Q: What is the target, and how does the starting design sit on it?

A: The target is an antibiotic biosynthesis monooxygenase from Streptomyces. Every effect on binding described here is a prediction drawn from modeled structures, not a measurement.

Q: These are the sequences.

Target: MYALHALVRIAPESRAAFVEAASACVARTRDEPGCLDYSCTEDISEPGLFHFVEFWQDVDAFNSHTASPHYTAFTAALADETRIRRAGRGGATFIEGRVLSAEDRAELGLGGKPAAKS

Starting binder: SDPNIYVDIPINVDGDNLTIDIYIEDEDGEESDIVMRFNAKDYGLDPDAIADAVMSNPEFKEQIKEASKSQKQAIRNGMRFLLIVALAEIKSQ

In silico complex, binder last:
Amino acid sequence: MYALHALVRIAPESRAAFVEAASACVARTRDEPGCLDYSCTEDISEPGLFHFVEFWQDVDAFNSHTASPHYTAFTAALADETRIRRAGRGGATFIEGRVLSAEDRAELGLGGKPAAKS
Amino acid sequence: SDPNIYVDIPINVDGDNLTIDIYIEDEDGEESDIVMRFNAKDYGLDPDAIADAVMSNPEFKEQIKEASKSQKQAIRNGMRFLLIVALAEIKSQ
């Protein structure tokens, strides 16, 4: 499993344009065969701060996503400051990991026997 | 089978400059911190030029040498997204 959390801060005047562009990307991304979960949410404590939370079956599924037309269209929209203006810092955290098996849960005291490394 | 690797790439913008603080924890729990600084205009405000410079850095290459080709591609693709956002901030100044 490949996990990703990204942050984007969007100027108030660009919020509608951002939501439109992000919504189009989210809709197409959720149909990708390797997409386990994909969301874009606005932080309830900081209007204009959007969180991308993504779970992919594996790293190849994520790489296929970043090559897709809907991802490319979305990054082009984000790159165009005449369409979407930023309002501060962004960032991302990438986690390469695997979904815990029954064996992994057992090793951690959650049930089952330890799994072999993937 | 791909190794478990944790990579964190916060990017700070200060004027025309980017500071990229890379934290890596490998499958054995070994930690690395690599700090790189870029003047965005020296790289043509080009996210691919900066991503290539990071991926070519000898210390970074050493720290991710056990990563698969696909994992290295994913690190670059994710970094490219971050650089697009950071460079757009610089362009909007």
């Amino acid at each position: 499993m490949y996990a990703l959390h990204a942050l984007v801060r969007i100027a108030p005047e660009s919020r509608a344009a951002f939501v439109e562009a992000a919504s189009a990307c989210v809709a197409r991304t959720r149909d990708e065969p390797g997409c386990l979960d994909y969301s874009c949410t606005e932080d309830i404590s900081e209007p204009g701060l959007f969180h991308f939370v993504e779970f992919w079956q594996d790293v190849d599924a994520f790489n296929s996503h970043t090559a897709s037309p809907h991802y490319t269209a979305f990054t082009a929209a984000l790159a165009d400051e005449t369409r979407i203006r930023r309002a501060g810092r962004g960032g991302a955290t990438f986690i390469e990991g695997r979904v815990l098996s029954a064996e992994d849960r057992a090793e951690l005291g959650l049930g089952g026997k330890p799994a072999a490394k993937s | 089978s791909d190794p478990n690797i944790y990579v964190d790439i916060p990017i700070n913008v200060d004027g025309d400059n980017l500071t990229i603080d890379i934290y890596i924890e490998d499958e054995d729990g070994e930690e690395s911190d690599i700090v790189m600084r870029f003047n965005a205009k020296d790289y043509g405000l080009d996210p691919d030029a900066i991503a290539d410079a990071v991926m070519s850095n000898p210390e970074f290459k050493e720290q991710i040498k056990e990563a698969s080709k696909s994992q290295k591609q994913a690190i670059r693709n994710g970094m490219r997204f971050l650089l697009i956002v950071a460079l757009a901030e610089i362009k909007s100044q």

Which parts meet?

A: The binder's first strand pairs with the target strand around F94 and E96. Its third helix runs across the target's helices, from V59 to A79. Below, edited residues are always the binder's, and the partners they touch are the target's.

Q: The first trial is F81I. In the third helix, F81 rests against target L78. What happens?

A: Predicted affinity is much lower. Isoleucine contacts Y71 and T75 instead of L78, so a shorter, branched side chain probably cannot fill the ring's space. The parent sequence, meaning the best design so far, stays unchanged.

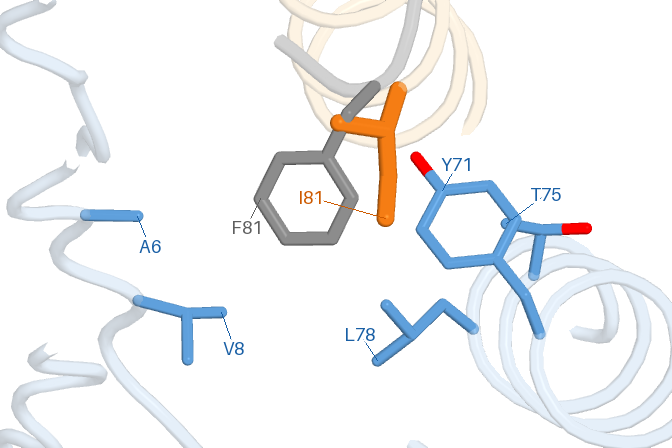
F81I is shown near target Y71, T75 and L78, with the old side chain gray, the new one orange and target residues blue. The close-ups each come from a single predicted structure, whose polar contacts are dashed; a bond that most other predictions lack is treated as absent in the text.

Q: What about S70M/N77Y/I84L, all in that helix? S70 hydrogen-bonds to target D60 and N63, N77 to N63 and T66, and I84 lies against T75, L78 and A79.

A: The set is predicted to be strongly deleterious and is dropped. No reliable bound arrangement emerges. Replacing small polar side chains with bulky ones could be responsible, but no edit is isolated.

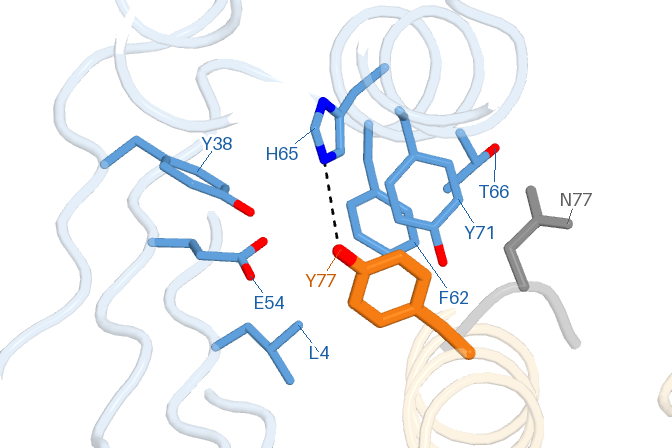
N77Y is shown with target F62, H65, T66 and Y71.

Q: Next is S1E/F81Y/K91R. S1 has no lasting contact, F81 meets target L78, and K91, at the helix's end, meets E81.

A: This is predicted to diminish binding sharply. Tyrosine touches T75 and L78, while arginine loses E81. The added hydroxyl may suit this greasy patch poorly, though the other edits could contribute. The parent sequence stands.

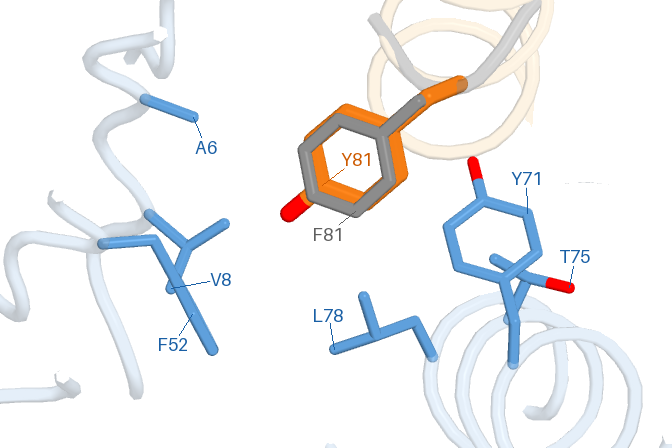
F81Y appears beside target Y71, T75 and L78.

Q: And Y6V/A74I/V85D? Y6 lies on target T93 and I95, A74 nestles against Y2, V59 and F62, and V85 grazes V8 and R86.

A: The combination is computed to be highly unfavorable and is discarded. Aspartate gains salt bridges to R86 and R89, but valine gives up the tyrosine's packing, and binder N77 loses its hydrogen bonds. Isoleucine at 74 may push the helix out of place.

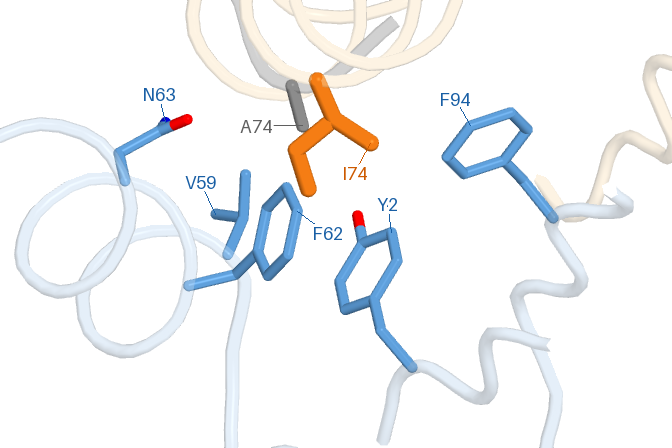
A74I is drawn among target Y2, V59, F62 and F94.

Q: How does E27D/F81L/K91L fare? E27 is in a loop without steady contact, while F81 and K91 touch target L78 and E81.

A: Predicted affinity is lower, so it is not kept. Both leucines make only faint contact. Every replacement at 81 so far comes with a predicted loss, suggesting that phenylalanine's particular shape matters.

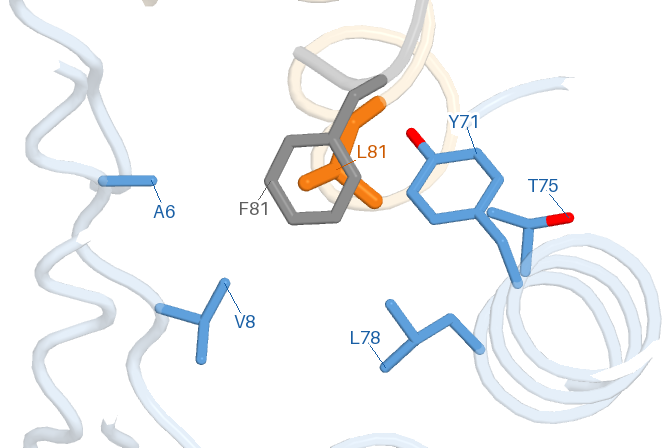
F81L is shown with target Y71, T75 and L78.

Q: What does G78R do? This helix glycine hardly reaches target F62 and F94.

A: It is predicted to be neutral and is left behind. Arginine forms a salt bridge with E54 and leans on F62 and I95. There is evidently room, but the cost of burying a charge may cancel the gain.

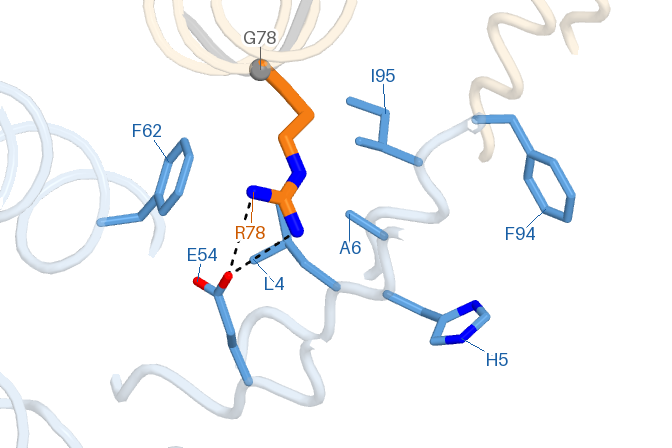
G78R appears with target E54, F62 and I95.

Q: Then N4D/P10K/N12S, along the first strand and the loop before it. N4 brushes target E96, G97 and R98, P10 brushes A92, and N12 hydrogen-bonds to R89.

A: Predicted affinity is about the same, and the parent sequence remains. Aspartate stays peripheral, lysine rests on R89, and serine keeps the hydrogen bond, so the interface changes little.

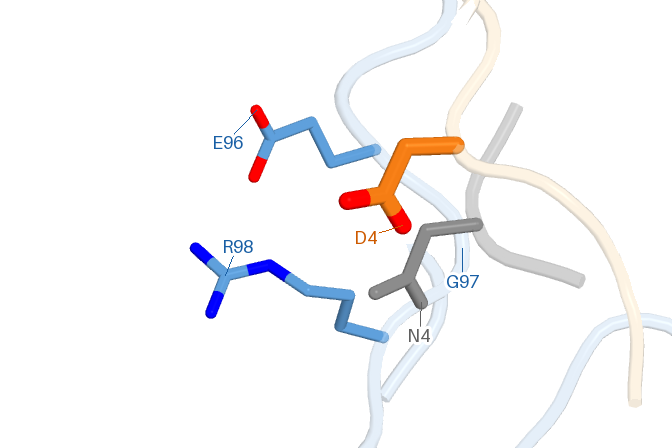
N4D is shown beside target E96, G97 and R98.

Q: What of I5Y/A74T/E89V? I5 pairs through its backbone with target E96, A74 sits against Y2, V59 and F62, and E89 skims R86, G88 and R89.

A: They are predicted to be very deleterious together and are dropped. Threonine adds a hydrogen bond to N63, but tyrosine loses the E96 pairing, and valine only skims R86. Frayed pairing or crowding at 74 could explain it.

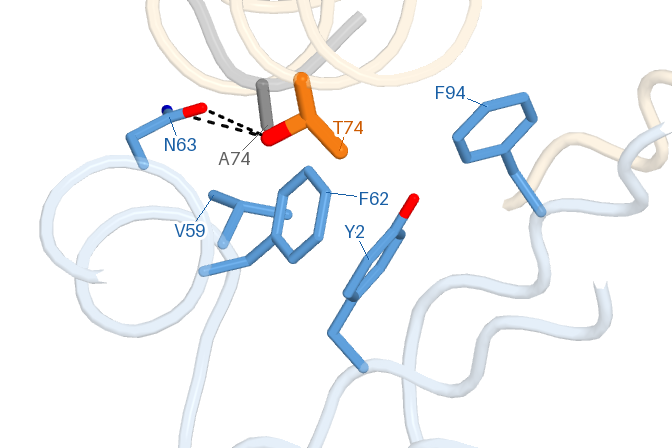
A74T is drawn with target V59, F62 and N63.

Q: Next is I5L/G78M/M79A. I5 pairs with target E96, G78 hardly reaches F62 and F94, and M79 grazes F94.

A: This is predicted to boost binding, and it becomes the parent sequence. Leucine keeps the pairing, methionine at 78 settles on L4, A92 and F94, and alanine makes no lasting contact. Binder V7 and I75 also close in on F94. Filling a hydrophobic gap without a charge is a plausible reason, though the edits share the credit.

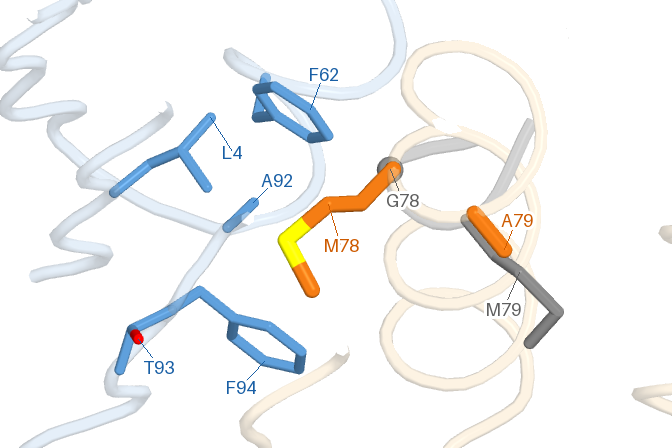
G78M and M79A are shown near target L4, A92 and F94.

Q: What about L5I/I9M/S92W? L5 and I9 pair with target E96 and A92, and S92, at the helix tip, brushes E81 and R85.

A: The predicted effect is neutral, so the parent sequence holds. Methionine preserves its backbone bond, isoleucine loosens at E96, and tryptophan merely skims T82, R83 and I84. The large ring apparently finds no pocket.

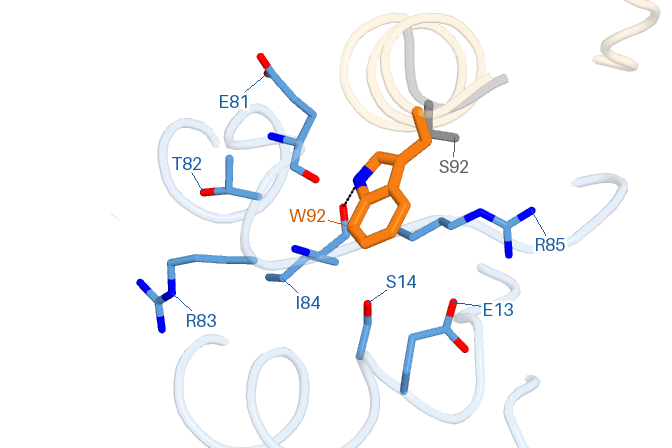
S92W appears near target T82, R83 and I84.

Q: And Q71M/N77V/E89K in the helix? Q71 touches target V59, N77 hydrogen-bonds to N63 and T66, and E89 rests on G88.

A: Predicted affinity is far lower, and the set is rejected. Methionine extends to Y2 and E96, but valine cannot make the asparagine's hydrogen bonds, and binder L5 loses its pairing. Lysine also brings a positive charge near R86. The lost polar anchor at 77 is a likely contributor.

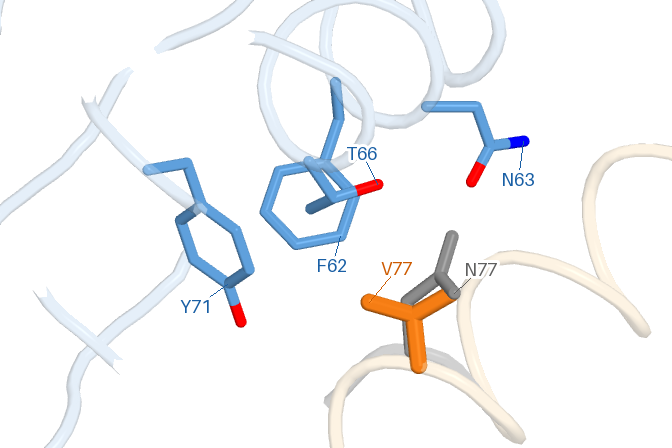
N77V is shown with target N63 and T66.

Q: What does N4D do alone? N4 still only brushes target E96, G97 and R98.

A: It is computed to make no real difference and is not adopted. Aspartate touches R98 without a salt bridge, probably too exposed to matter.

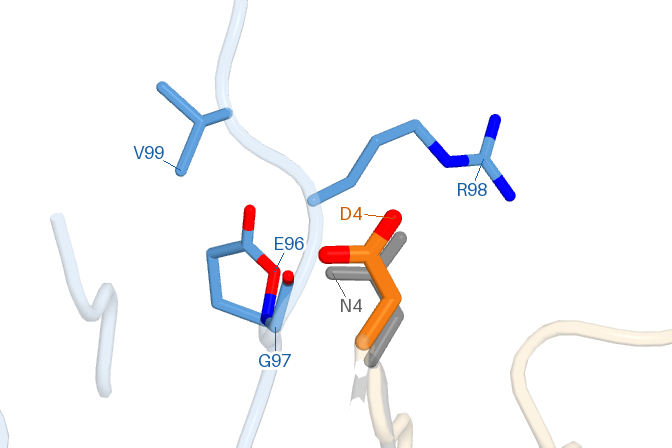
N4D is drawn near target E96, G97, R98 and V99.

Q: And N4E, replacing the same lightly touching asparagine?

A: Predicted affinity is essentially unchanged, as is the parent sequence. Glutamate lies against G97. Neither acid seems to find a useful charge partner here.

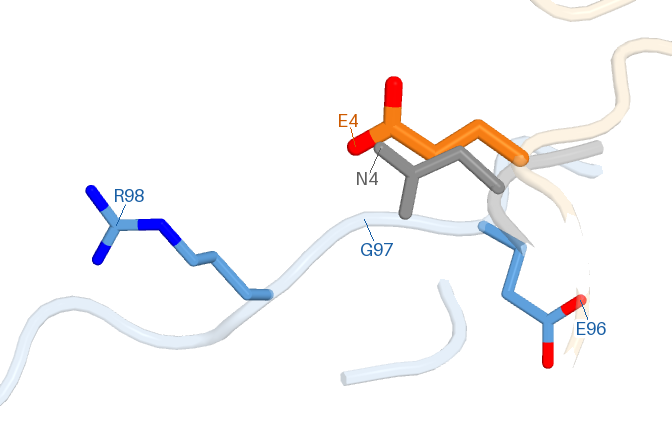
N4E appears beside target E96, G97 and R98.

Q: Next is N4H/V7D/L82I. N4 is marginal, V7 both pairs with and leans on target F94, and L82 covers G91 and A92.

A: These are computed to be unfavorable and are not kept. Histidine makes no steady contact, isoleucine retains only A92, and backbone pairing is lost at binder positions 5, 7 and 9. Aspartate is the likeliest cause, since it favors strands poorly and puts a charge beside an aromatic ring.

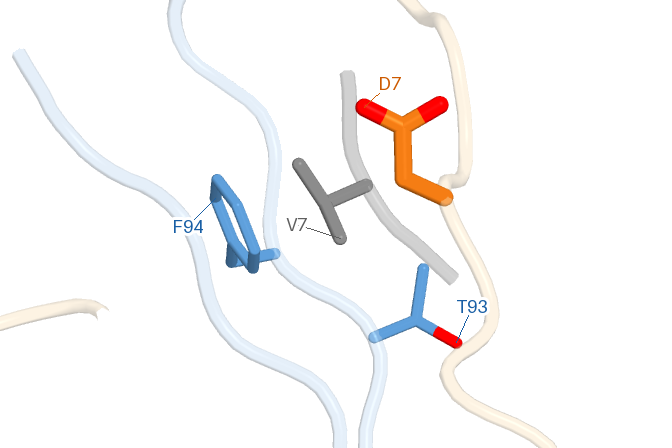
V7D is shown against target T93 and F94.

Q: What about P10K alone? This strand proline just grazes target G91.

A: It is predicted to be beneficial and joins the parent sequence. Lysine only brushes G90 and G91, so contacts do not explain the gain. Removing proline may let the strand adopt a more regular shape. The edit was neutral earlier alongside N4D/N12S, on a different parent sequence, so context may matter.

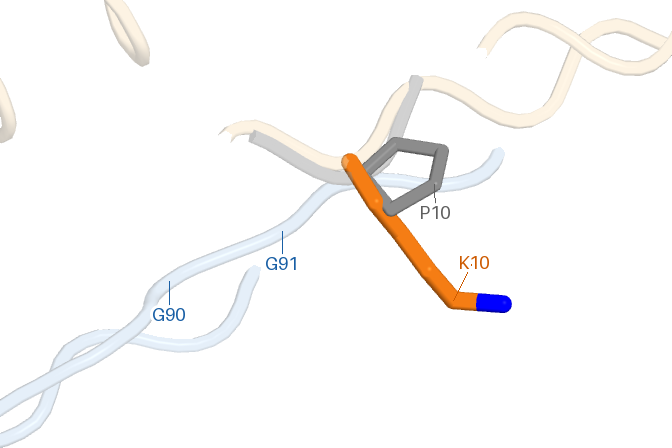
P10K is drawn with target G90 and G91.

Q: How about D8L? In the strand, D8 hydrogen-bonds to target T93.

A: The edit is predicted to diminish binding and is dropped. Leucine makes only glancing contact with T93, F94 and I95, which apparently does not repay the lost hydrogen bond.

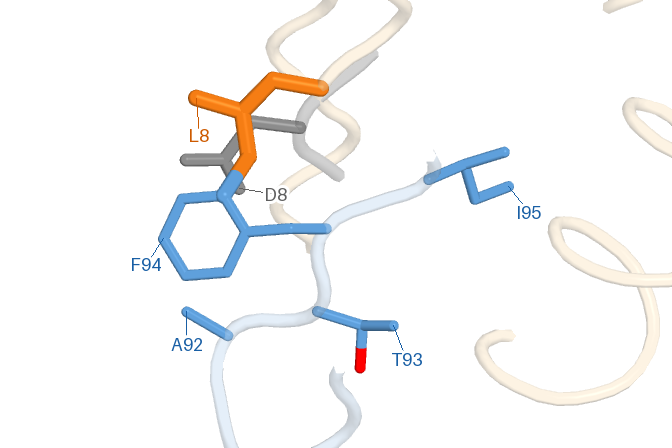
D8L appears near target T93, F94 and I95.

Q: And K91Y, where the lysine rests against target E81?

A: Predicted affinity is lower, so lysine stays. Tyrosine still touches E81, and binder E89 gains a salt bridge to R86, so contacts alone give no explanation. The flexible, positive lysine may simply suit this acidic neighbor better.

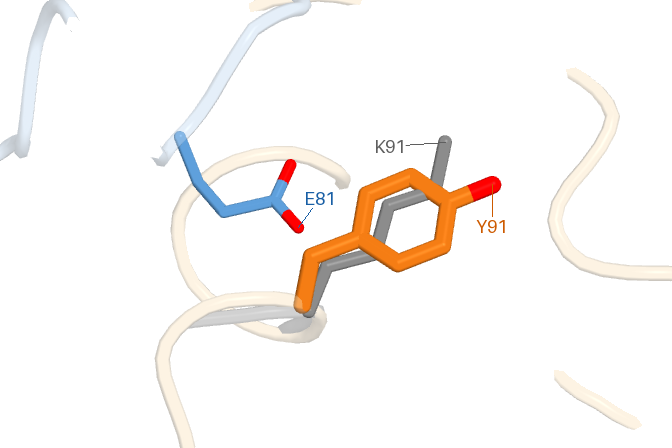
K91Y is shown beside target E81.

Q: What happens with N4T/Y6F/V7T? N4 brushes target E96 and G97, Y6 lies on T93 and I95, and V7 pairs with and leans on F94.

A: The set is predicted to be neutral and is not carried forward. Phenylalanine keeps the packing, suggesting that the hydroxyl is dispensable. Threonine at 7 keeps its backbone bond, perhaps because it is strand-friendly like valine. Binder L5 loses its bond to E96, while binder Q71 gains one.

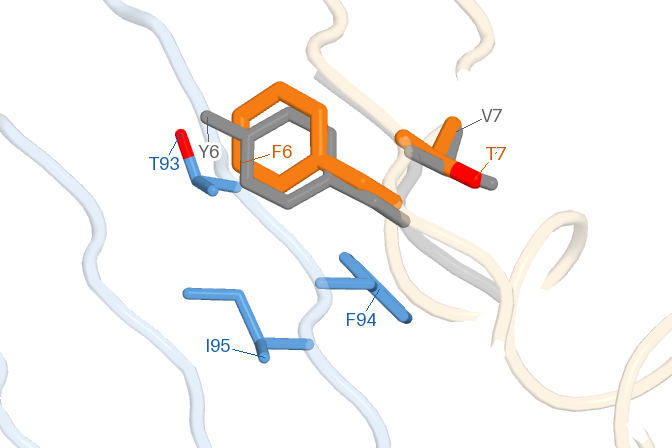
Y6F and V7T are drawn with target T93, F94 and I95.

Q: Which design comes out best overall?

A: The one carrying I5L/P10K/G78M/M79A. Its predicted affinity is higher than the starting design's, and its interface is modeled with confidence.

Final binder: SDPNLYVDIKINVDGDNLTIDIYIEDEDGEESDIVMRFNAKDYGLDPDAIADAVMSNPEFKEQIKEASKSQKQAIRNMARFLLIVALAEIKSQ

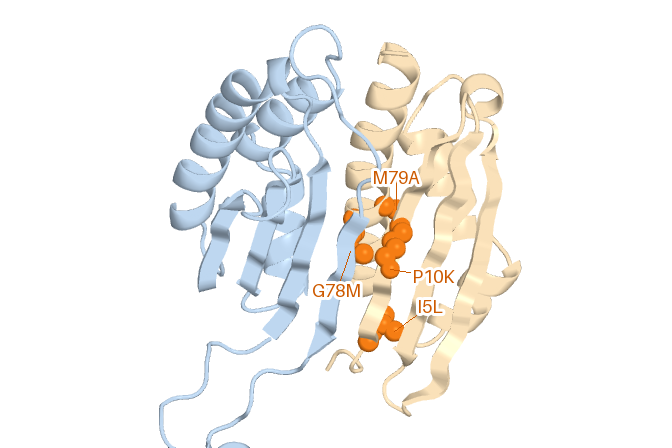
The final complex shows the target in pale blue and the binder in pale orange, with side chains that differ from the start as orange spheres.

Q: So what does this target want from a binder?

A: The predictions favor a strand paired with target A92, F94 and E96 through binder positions 9, 7 and 5. That strand does best with an aromatic ring at 6, an uncharged, strand-friendly residue at 7, aspartate at 8 to bond with target T93, and lysine rather than proline at 10. Position 4 tolerates several polar residues.

In the helix, they favor methionine at 78 against target L4, A92 and F94, with alanine at 79, along with phenylalanine at 81 and lysine at 91. Small A74, polar S70 and N77 facing target D60, N63 and T66, and hydrophobic L82 and I84 also look worth keeping, though they change only in combined edits.

The predictions argue against reshaping F81, crowding position 74, charging position 7, or trading hydrogen bonds for greasy side chains. A new salt bridge does not by itself promise higher predicted affinity.